Student: The target is the molybdopterin synthase catalytic subunit from Percomorphaceae: MVEPHRDVLKLRRDWLSVQEVVDAVSSASCGATSVFIGTTREDVLDGRKVIGLEYEAYEPMAQSEFRKLCDVIRERWPSVTHVCVHHRLGWVKVGEASVVMAISSPHRHDGQQAMQQAVEQLKARLPVWKKEVYDSQEASWKENSECPWASNHKQ

The starting binder is a nanobody: AVQLQASGGGFVQPGGSLRLSCAASGFTKPIIIEGWFRQAPGKEREFVSAIYSIDGSTYYADSVKGRFTISRDNSKNTVYLQMNSLRAEDTATYYCAANVLPPDPDDFKDNTFYWGQGTQVTVSS

Where do they meet?

Tutor: Numbering sequentially along each chain, the binder's CDR2 loop meets the target's helical Met61, Ser64, Glu65 and Lys68, while CDR1, CDR3 and the framework surround target Trp129, on a strand. All structures and outcomes here are computed, without experimental support.

Student: Trial 1 changes tyrosine 59 to glutamine in CDR2. The tyrosine lies against target Met61 and Ser64 and hydrogen-bonds to Ser64 and Glu65. Is the variant predicted to bind worse?

Tutor: Yes, far worse than the start, which remains the incumbent, or best design so far. No reliable binding arrangement emerges. Glutamine can hydrogen-bond, but probably cannot replace the ring's packing.

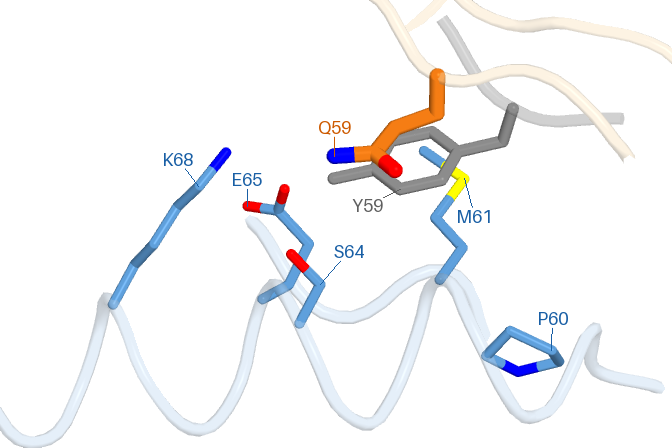
Tyrosine 59 to glutamine near target Met61, Ser64 and Glu65, with the old side chain gray, the new orange and target residues blue. Dashes in these pictures mark polar contacts in a single prediction; the description keeps to bonds found in a majority of the models.

Student: Trial 2 changes aspartate 55 to tyrosine, tyrosine 59 to glutamate and lysine 109 to glutamine. CDR2's Asp55 forms a salt bridge with target Lys68, near Glu65; CDR3's Lys109 touches target Asp43. Tell me what happens to predicted affinity.

Tutor: It falls steeply, and the binder's placement is uncertain. Glutamate might repel target Glu65, but the three effects cannot be separated.

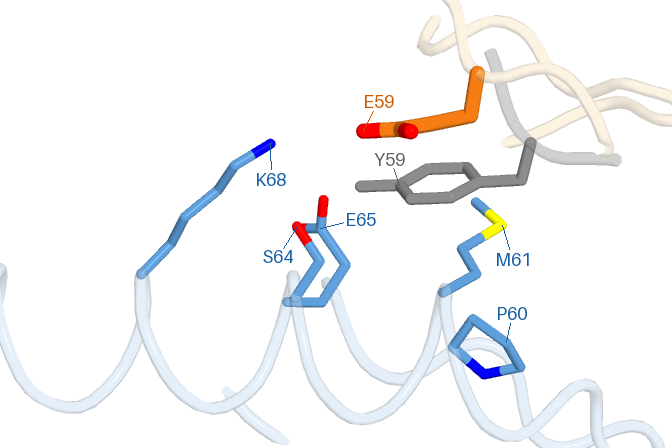
Tyrosine 59 to glutamate near target Ser64, Glu65 and Lys68.

Student: Trial 3 changes aspartate 55 to tryptophan, tyrosine 59 to isoleucine and alanine 98 to phenylalanine. CDR3's Ala98 has no consistent target contact. Explain briefly how modelled binding changes.

Tutor: It erodes badly, leaving no dependable contacts to read. Lost polar interactions with the target helix may contribute.

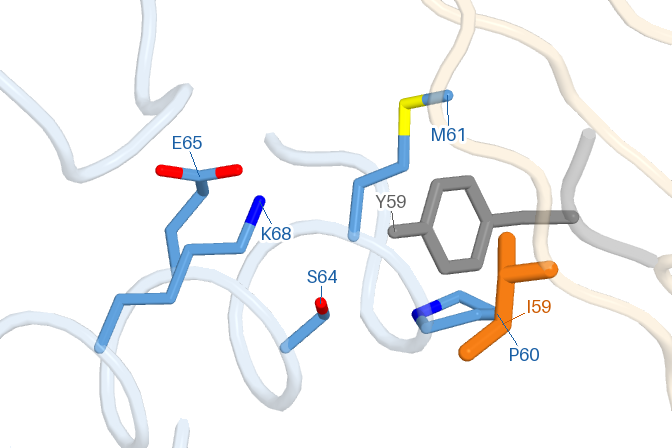
Tyrosine 59 to isoleucine near target Met61 and Ser64.

Student: Trial 4 changes alanine 97 to aspartate and phenylalanine 113 to arginine in CDR3. The alanine makes no lasting contact; the phenylalanine rests on target Trp129. Would this be expected to mature affinity?

Tutor: No, predicted affinity drops. Binder Arg113 still meets target Trp129 and pairs with Glu56, while binder Asp97 grazes that tryptophan. The binder shifts, and its Ile33 leaves target Pro127. Placing charges beside the aromatic ring may cost more than the salt bridge repays.

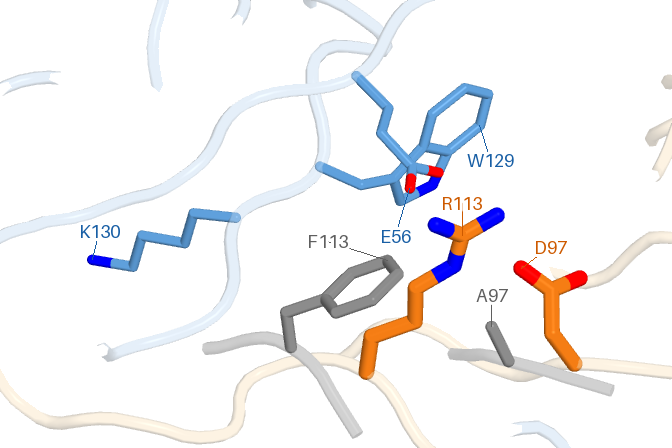
Phenylalanine 113 to arginine and alanine 97 to aspartate near target Glu56 and Trp129.

Student: Trial 5 changes tyrosine 52 to alanine, aspartate 55 to arginine and tyrosine 59 to phenylalanine. CDR2's Tyr52 touches target Met61 and Glu65 and hydrogen-bonds to Arg125's backbone. Does the predicted grip weaken or strengthen?

Tutor: It weakens greatly, with no trustworthy placement. Both hydroxyls disappear, and arginine could repel target Lys68; either might matter.

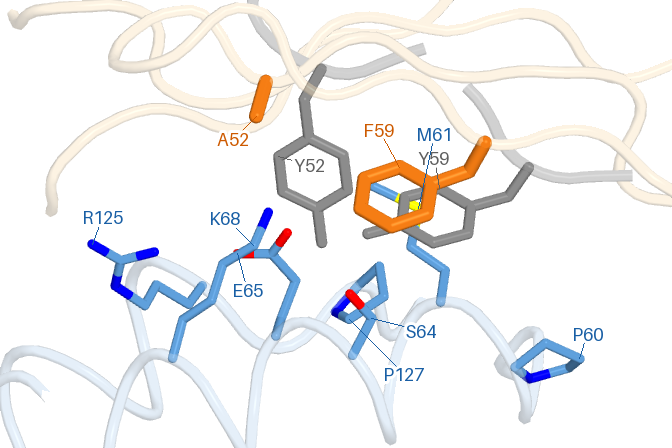
Tyrosine 59 to phenylalanine and tyrosine 52 to alanine near target Met61, Glu65 and Arg125.

Student: Trial 6 changes tyrosine 52 to leucine and aspartate 55 to serine, both facing that helix. Does modelled binding survive intact?

Tutor: No, it weakens, and the geometry is unresolved. Losing the backbone hydrogen bond or the salt bridge could be responsible.

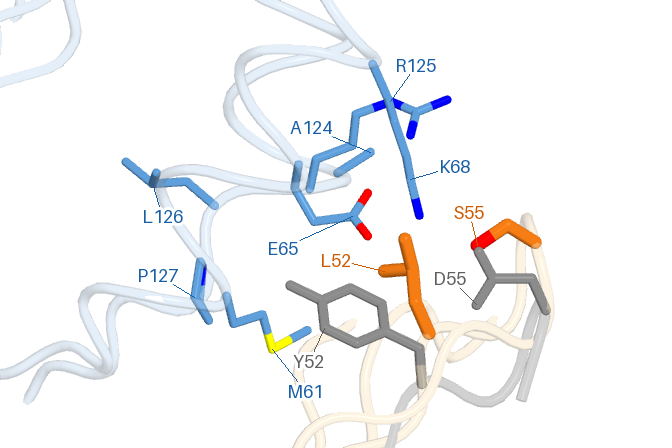
Tyrosine 52 to leucine and aspartate 55 to serine near target Glu65, Lys68 and Arg125.

Student: Trial 7 changes tyrosine 59 to glycine, opposite target Met61 and Ser64. Is binding expected to be worse?

Tutor: Yes, far worse, with no convincing complex. Glycine has no side chain to cover the helix and may also loosen the binder's backbone.

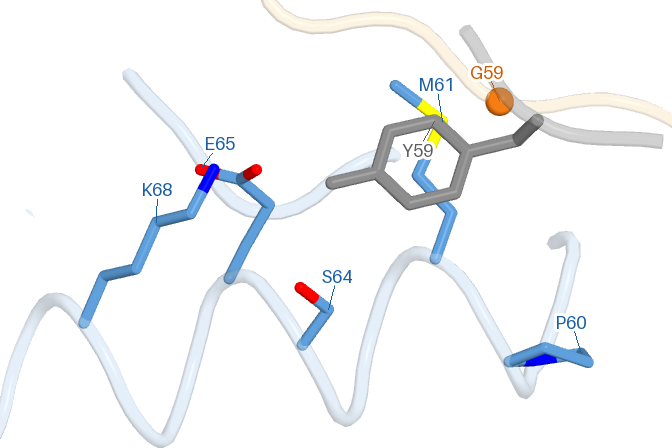
Tyrosine 59 to glycine near target Met61, Ser64 and Glu65.

Student: Trial 8 changes isoleucine 32 to threonine in CDR1. The isoleucine brushes target Ala124. What does that do to predicted affinity?

Tutor: It raises it, making this the incumbent. Threonine also only brushes target Ala124, but the binder shifts: its Pro105 meets target Glu120, and its Asp107 gains a salt bridge to target Arg41 and a backbone hydrogen bond with Lys123. The benefit seems indirect; the local contact does not explain it.

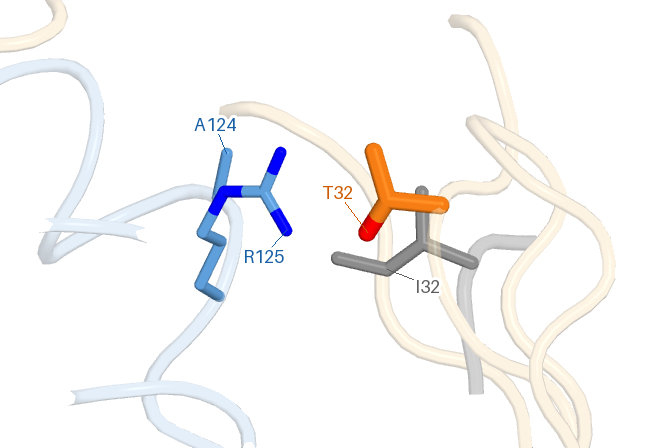
Isoleucine 32 to threonine near target Ala124 and Arg125.

Student: Trial 9 changes tyrosine 52 to valine and aspartate 110 to leucine. The tyrosine contacts target Met61, Glu65 and Arg125; the CDR3 aspartate skims target Lys130. How does computed binding change?

Tutor: It stays about level, so the incumbent stands. Valine retains only target Glu65, and leucine still skims Lys130. As the binder shifts, its Thr32 and Ile33 settle against target Ala124 and Met61, perhaps offsetting losses that include contacts with Glu120 and Glu132.

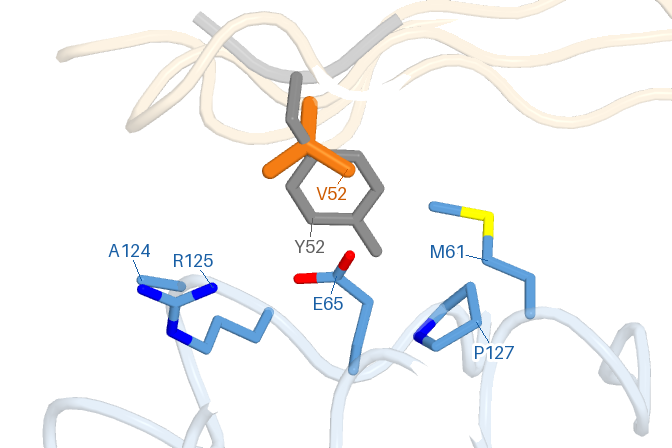
Tyrosine 52 to valine near target Met61, Glu65 and Arg125.

Student: Trial 10 changes tyrosine 59 to phenylalanine and aspartate 110 to serine. The incumbent's Tyr59 hydrogen-bonds to target Ser64, Glu65 and Lys68. Is this predicted to mature affinity?

Tutor: No, it erodes sharply, without a reliable fit. The missing hydroxyl is a plausible cause, though serine may contribute.

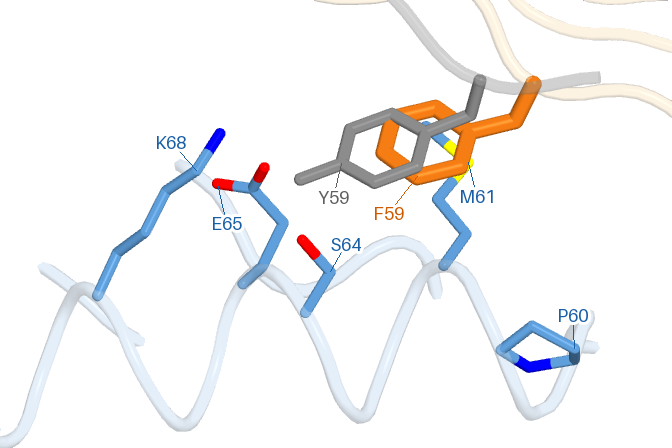
Tyrosine 59 to phenylalanine near target Ser64, Glu65 and Lys68.

Student: Trial 11 changes tyrosine 59 to histidine, aspartate 104 to valine and asparagine 111 to tyrosine. The latter two, in CDR3, lightly touch target Lys123 and Lys130, respectively. Is the modelled grip weaker or stronger?

Tutor: Much weaker, and the contacts are uncertain. Histidine may lack tyrosine's reach, but it is not tested alone.

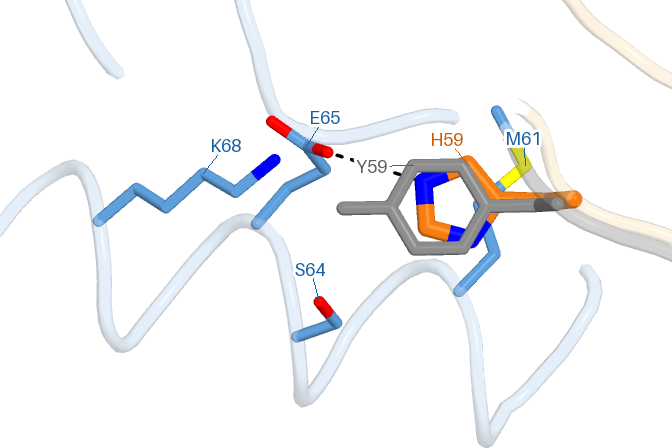
Tyrosine 59 to histidine near target Ser64 and Glu65.

Student: Trial 12 changes tyrosine 52 to tryptophan and aspartate 110 to threonine, beside target Arg125 and Lys130, respectively. Does predicted binding survive intact?

Tutor: No, it weakens severely, with no settled placement. Tryptophan may be too bulky there, though threonine's share is unknown.

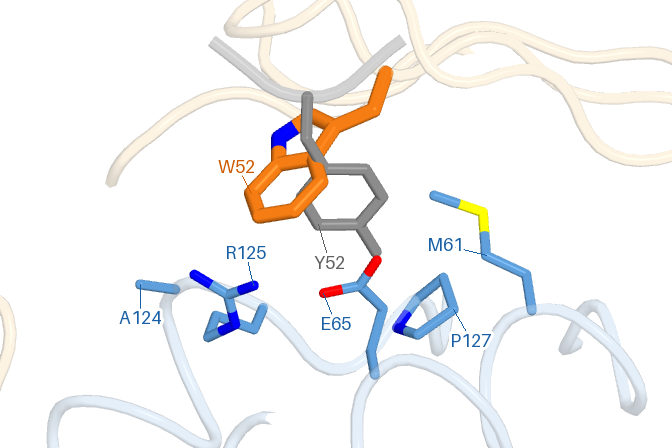
Tyrosine 52 to tryptophan near target Met61 and Arg125.

Student: Trial 13 changes aspartate 110 to leucine and phenylalanine 113 to threonine. The aspartate grazes target Lys130; the phenylalanine lies on Trp129. Is this predicted to bind worse?

Tutor: No, better, and both substitutions join the incumbent. Leucine nestles against target Leu122 and Lys123; threonine touches target Trp129 and Lys130, hydrogen-bonding to the latter's backbone. The binder moves, its Arg45 pairing with target Glu56 while its Asp55 releases target Lys68. Leucine lacks this packing in trial 9, so the substitutions may cooperate.

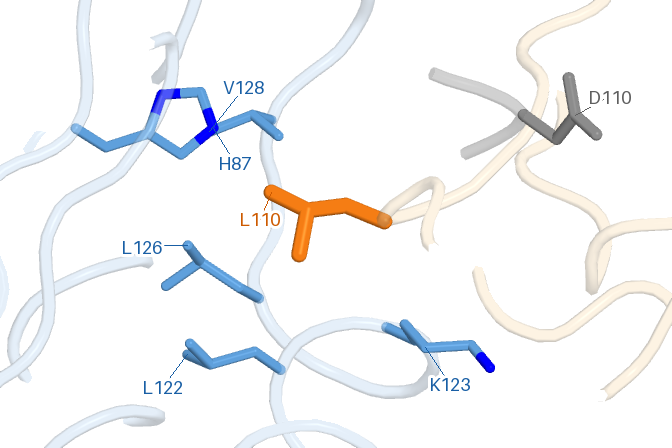
Aspartate 110 to leucine near target Leu122 and Lys123, with the old binder overlaid on the new pose.

Student: Trial 14 changes tyrosine 52 to tryptophan alone. The tyrosine still touches target Met61 and Glu65 and bonds to Arg125's backbone. Tell me the effect on predicted affinity.

Tutor: It lowers it greatly. Tryptophan lies against target Ala124 and Arg125, giving up Met61, Glu65 and the hydrogen bond. Binder Asp55 also loses a salt bridge with target Arg125. The larger ring probably cannot occupy tyrosine's place.

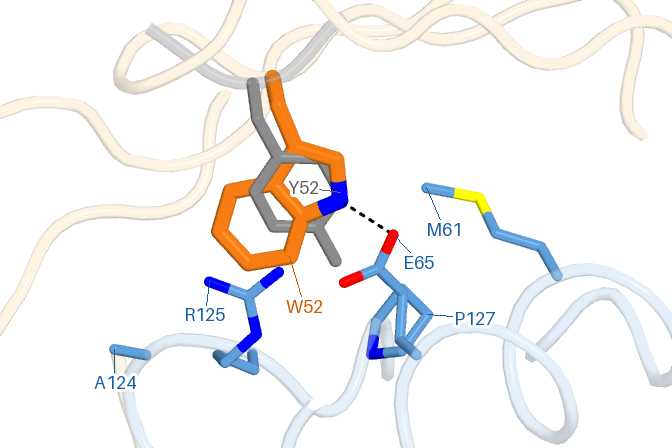
Tyrosine 52 to tryptophan near target Ala124 and Arg125.

Student: Trial 15 changes tyrosine 59 to phenylalanine and leucine 110 to glutamate. The tyrosine bonds to the helix; the leucine contacts target Leu122 and Lys123. Briefly, how does modelled binding change?

Tutor: It erodes. Phenylalanine keeps target Met61 and Ser64 but loses the hydrogen bonds, and glutamate merely brushes target Lys130. Both losses probably count.

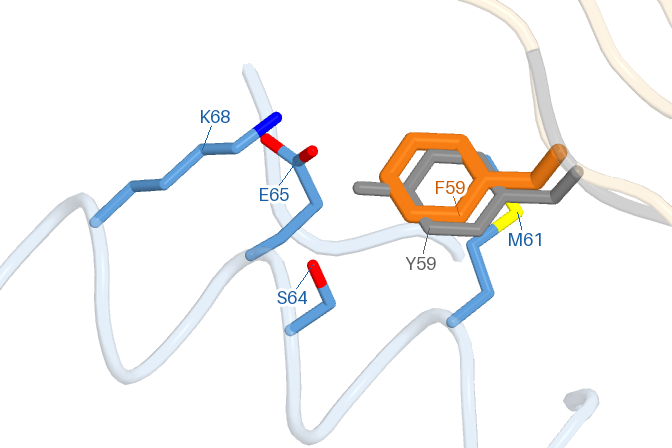
Tyrosine 59 to phenylalanine near target Met61 and Ser64.

Student: Trial 16 changes tyrosine 52 to valine, asparagine 99 to leucine and proline 102 to asparagine. In CDR3, Asn99 touches target Trp129 and bonds to Val128's backbone, while binder Pro102 meets target Lys123. Would this mature predicted affinity?

Tutor: No, it stays roughly flat, and the incumbent remains. Valine contacts target Glu65, leucine covers Pro127 and Trp129, and the new asparagine makes a backbone hydrogen bond with Lys123. Gains and losses seem to balance.

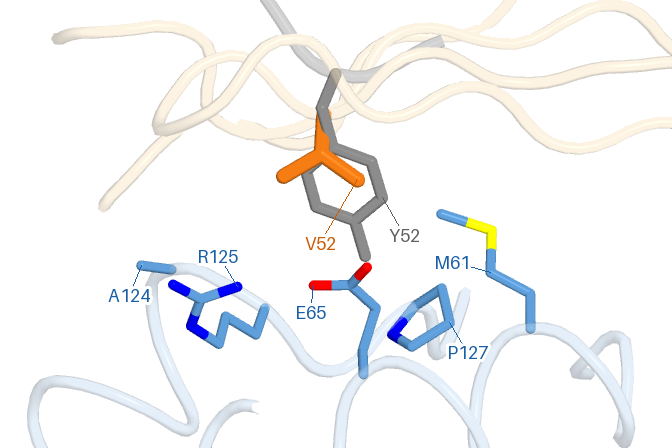
Tyrosine 52 to valine near target Glu65 and Pro127.

Student: Trial 17 changes tyrosine 52 to valine, phenylalanine 108 to aspartate and lysine 109 to glutamate. The CDR3 phenylalanine rests on target Phe36; the lysine pairs with target Asp43, close to positively charged Arg41. Does the predicted grip weaken or strengthen?

Tutor: It strengthens, and all three enter the incumbent. Valine contacts target Glu65, aspartate scarcely reaches Phe36, and glutamate pairs with Lys130. Binder Asp55 regains target Lys68, and binder Tyr60 makes a backbone hydrogen bond with target Tyr58. Relieving repulsion near target Arg41 may help, but no substitution is isolated.

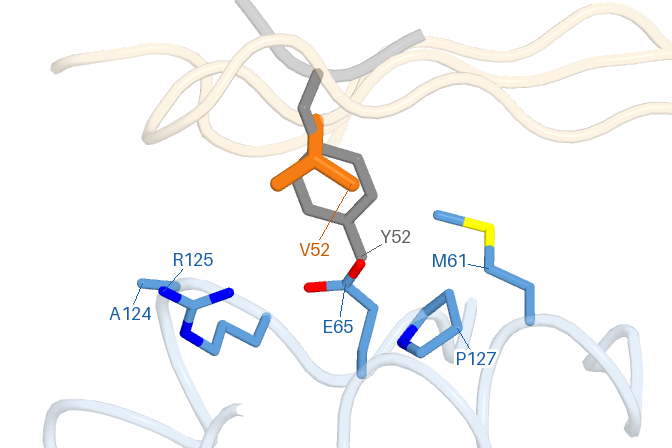
Tyrosine 52 to valine near target Met61 and Glu65.

Student: Trial 18 changes asparagine 111 to tryptophan and threonine 113 to glutamine. The asparagine hydrogen-bonds to target Lys123's backbone; both make backbone bonds with target Lys130. Does computed binding survive intact?

Tutor: No, it weakens. Glutamine preserves threonine's contacts, but tryptophan trades target Lys123 for Val128. Binder Asn99 loses its bond to that valine, and binder Trp115 leaves target Glu56, suggesting crowding.

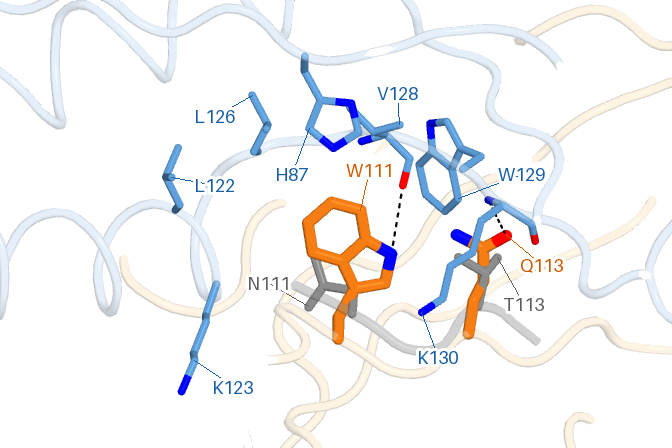
Asparagine 111 to tryptophan and threonine 113 to glutamine near target Val128, Trp129 and Lys130.

Student: Which design ranks highest overall?

Tutor: The trial 17 design, predicted to bind far better than the start: AVQLQASGGGFVQPGGSLRLSCAASGFTKPITIEGWFRQAPGKEREFVSAIVSIDGSTYYADSVKGRFTISRDNSKNTVYLQMNSLRAEDTATYYCAANVLPPDPDDDELNTTYWGQGTQVTVSS

It carries Thr32, Val52, Asp108, Glu109, Leu110 and Thr113.

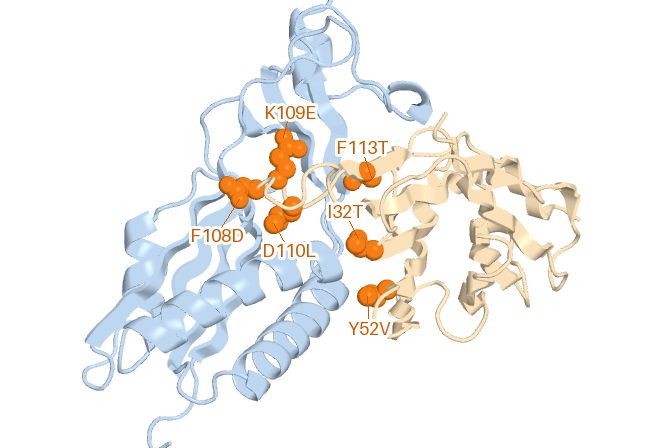
The final complex, with the target pale blue, the binder pale orange and side chains differing from the start as orange spheres.

Student: What does this target want from a binder?

Tutor: The predictions favor binder Tyr59, with a ring for target Met61 and a hydroxyl for Ser64 and Glu65. Every variant replacing it fares worse. The binder's framework aromatics Phe37, Phe47 and Trp115 cover target Trp129, though no trial varies them.

In CDR3, they favor hydrophobic Leu110 against target Leu122 and Lys123, compact polar binder residues Asn111 and Thr113 bonding to the target backbone, and acidic binder residues Asp107 and Glu109 facing target Arg41 and Lys130. That evidence comes from contacts and combined substitutions; only threonine at binder position 32 shows a gain alone.

Binder position 52 accommodates tyrosine or valine. The predictions argue against tryptophan there and, less certainly, against charges at binder positions 97 and 113, an acid at 110 and bulky rings at 111.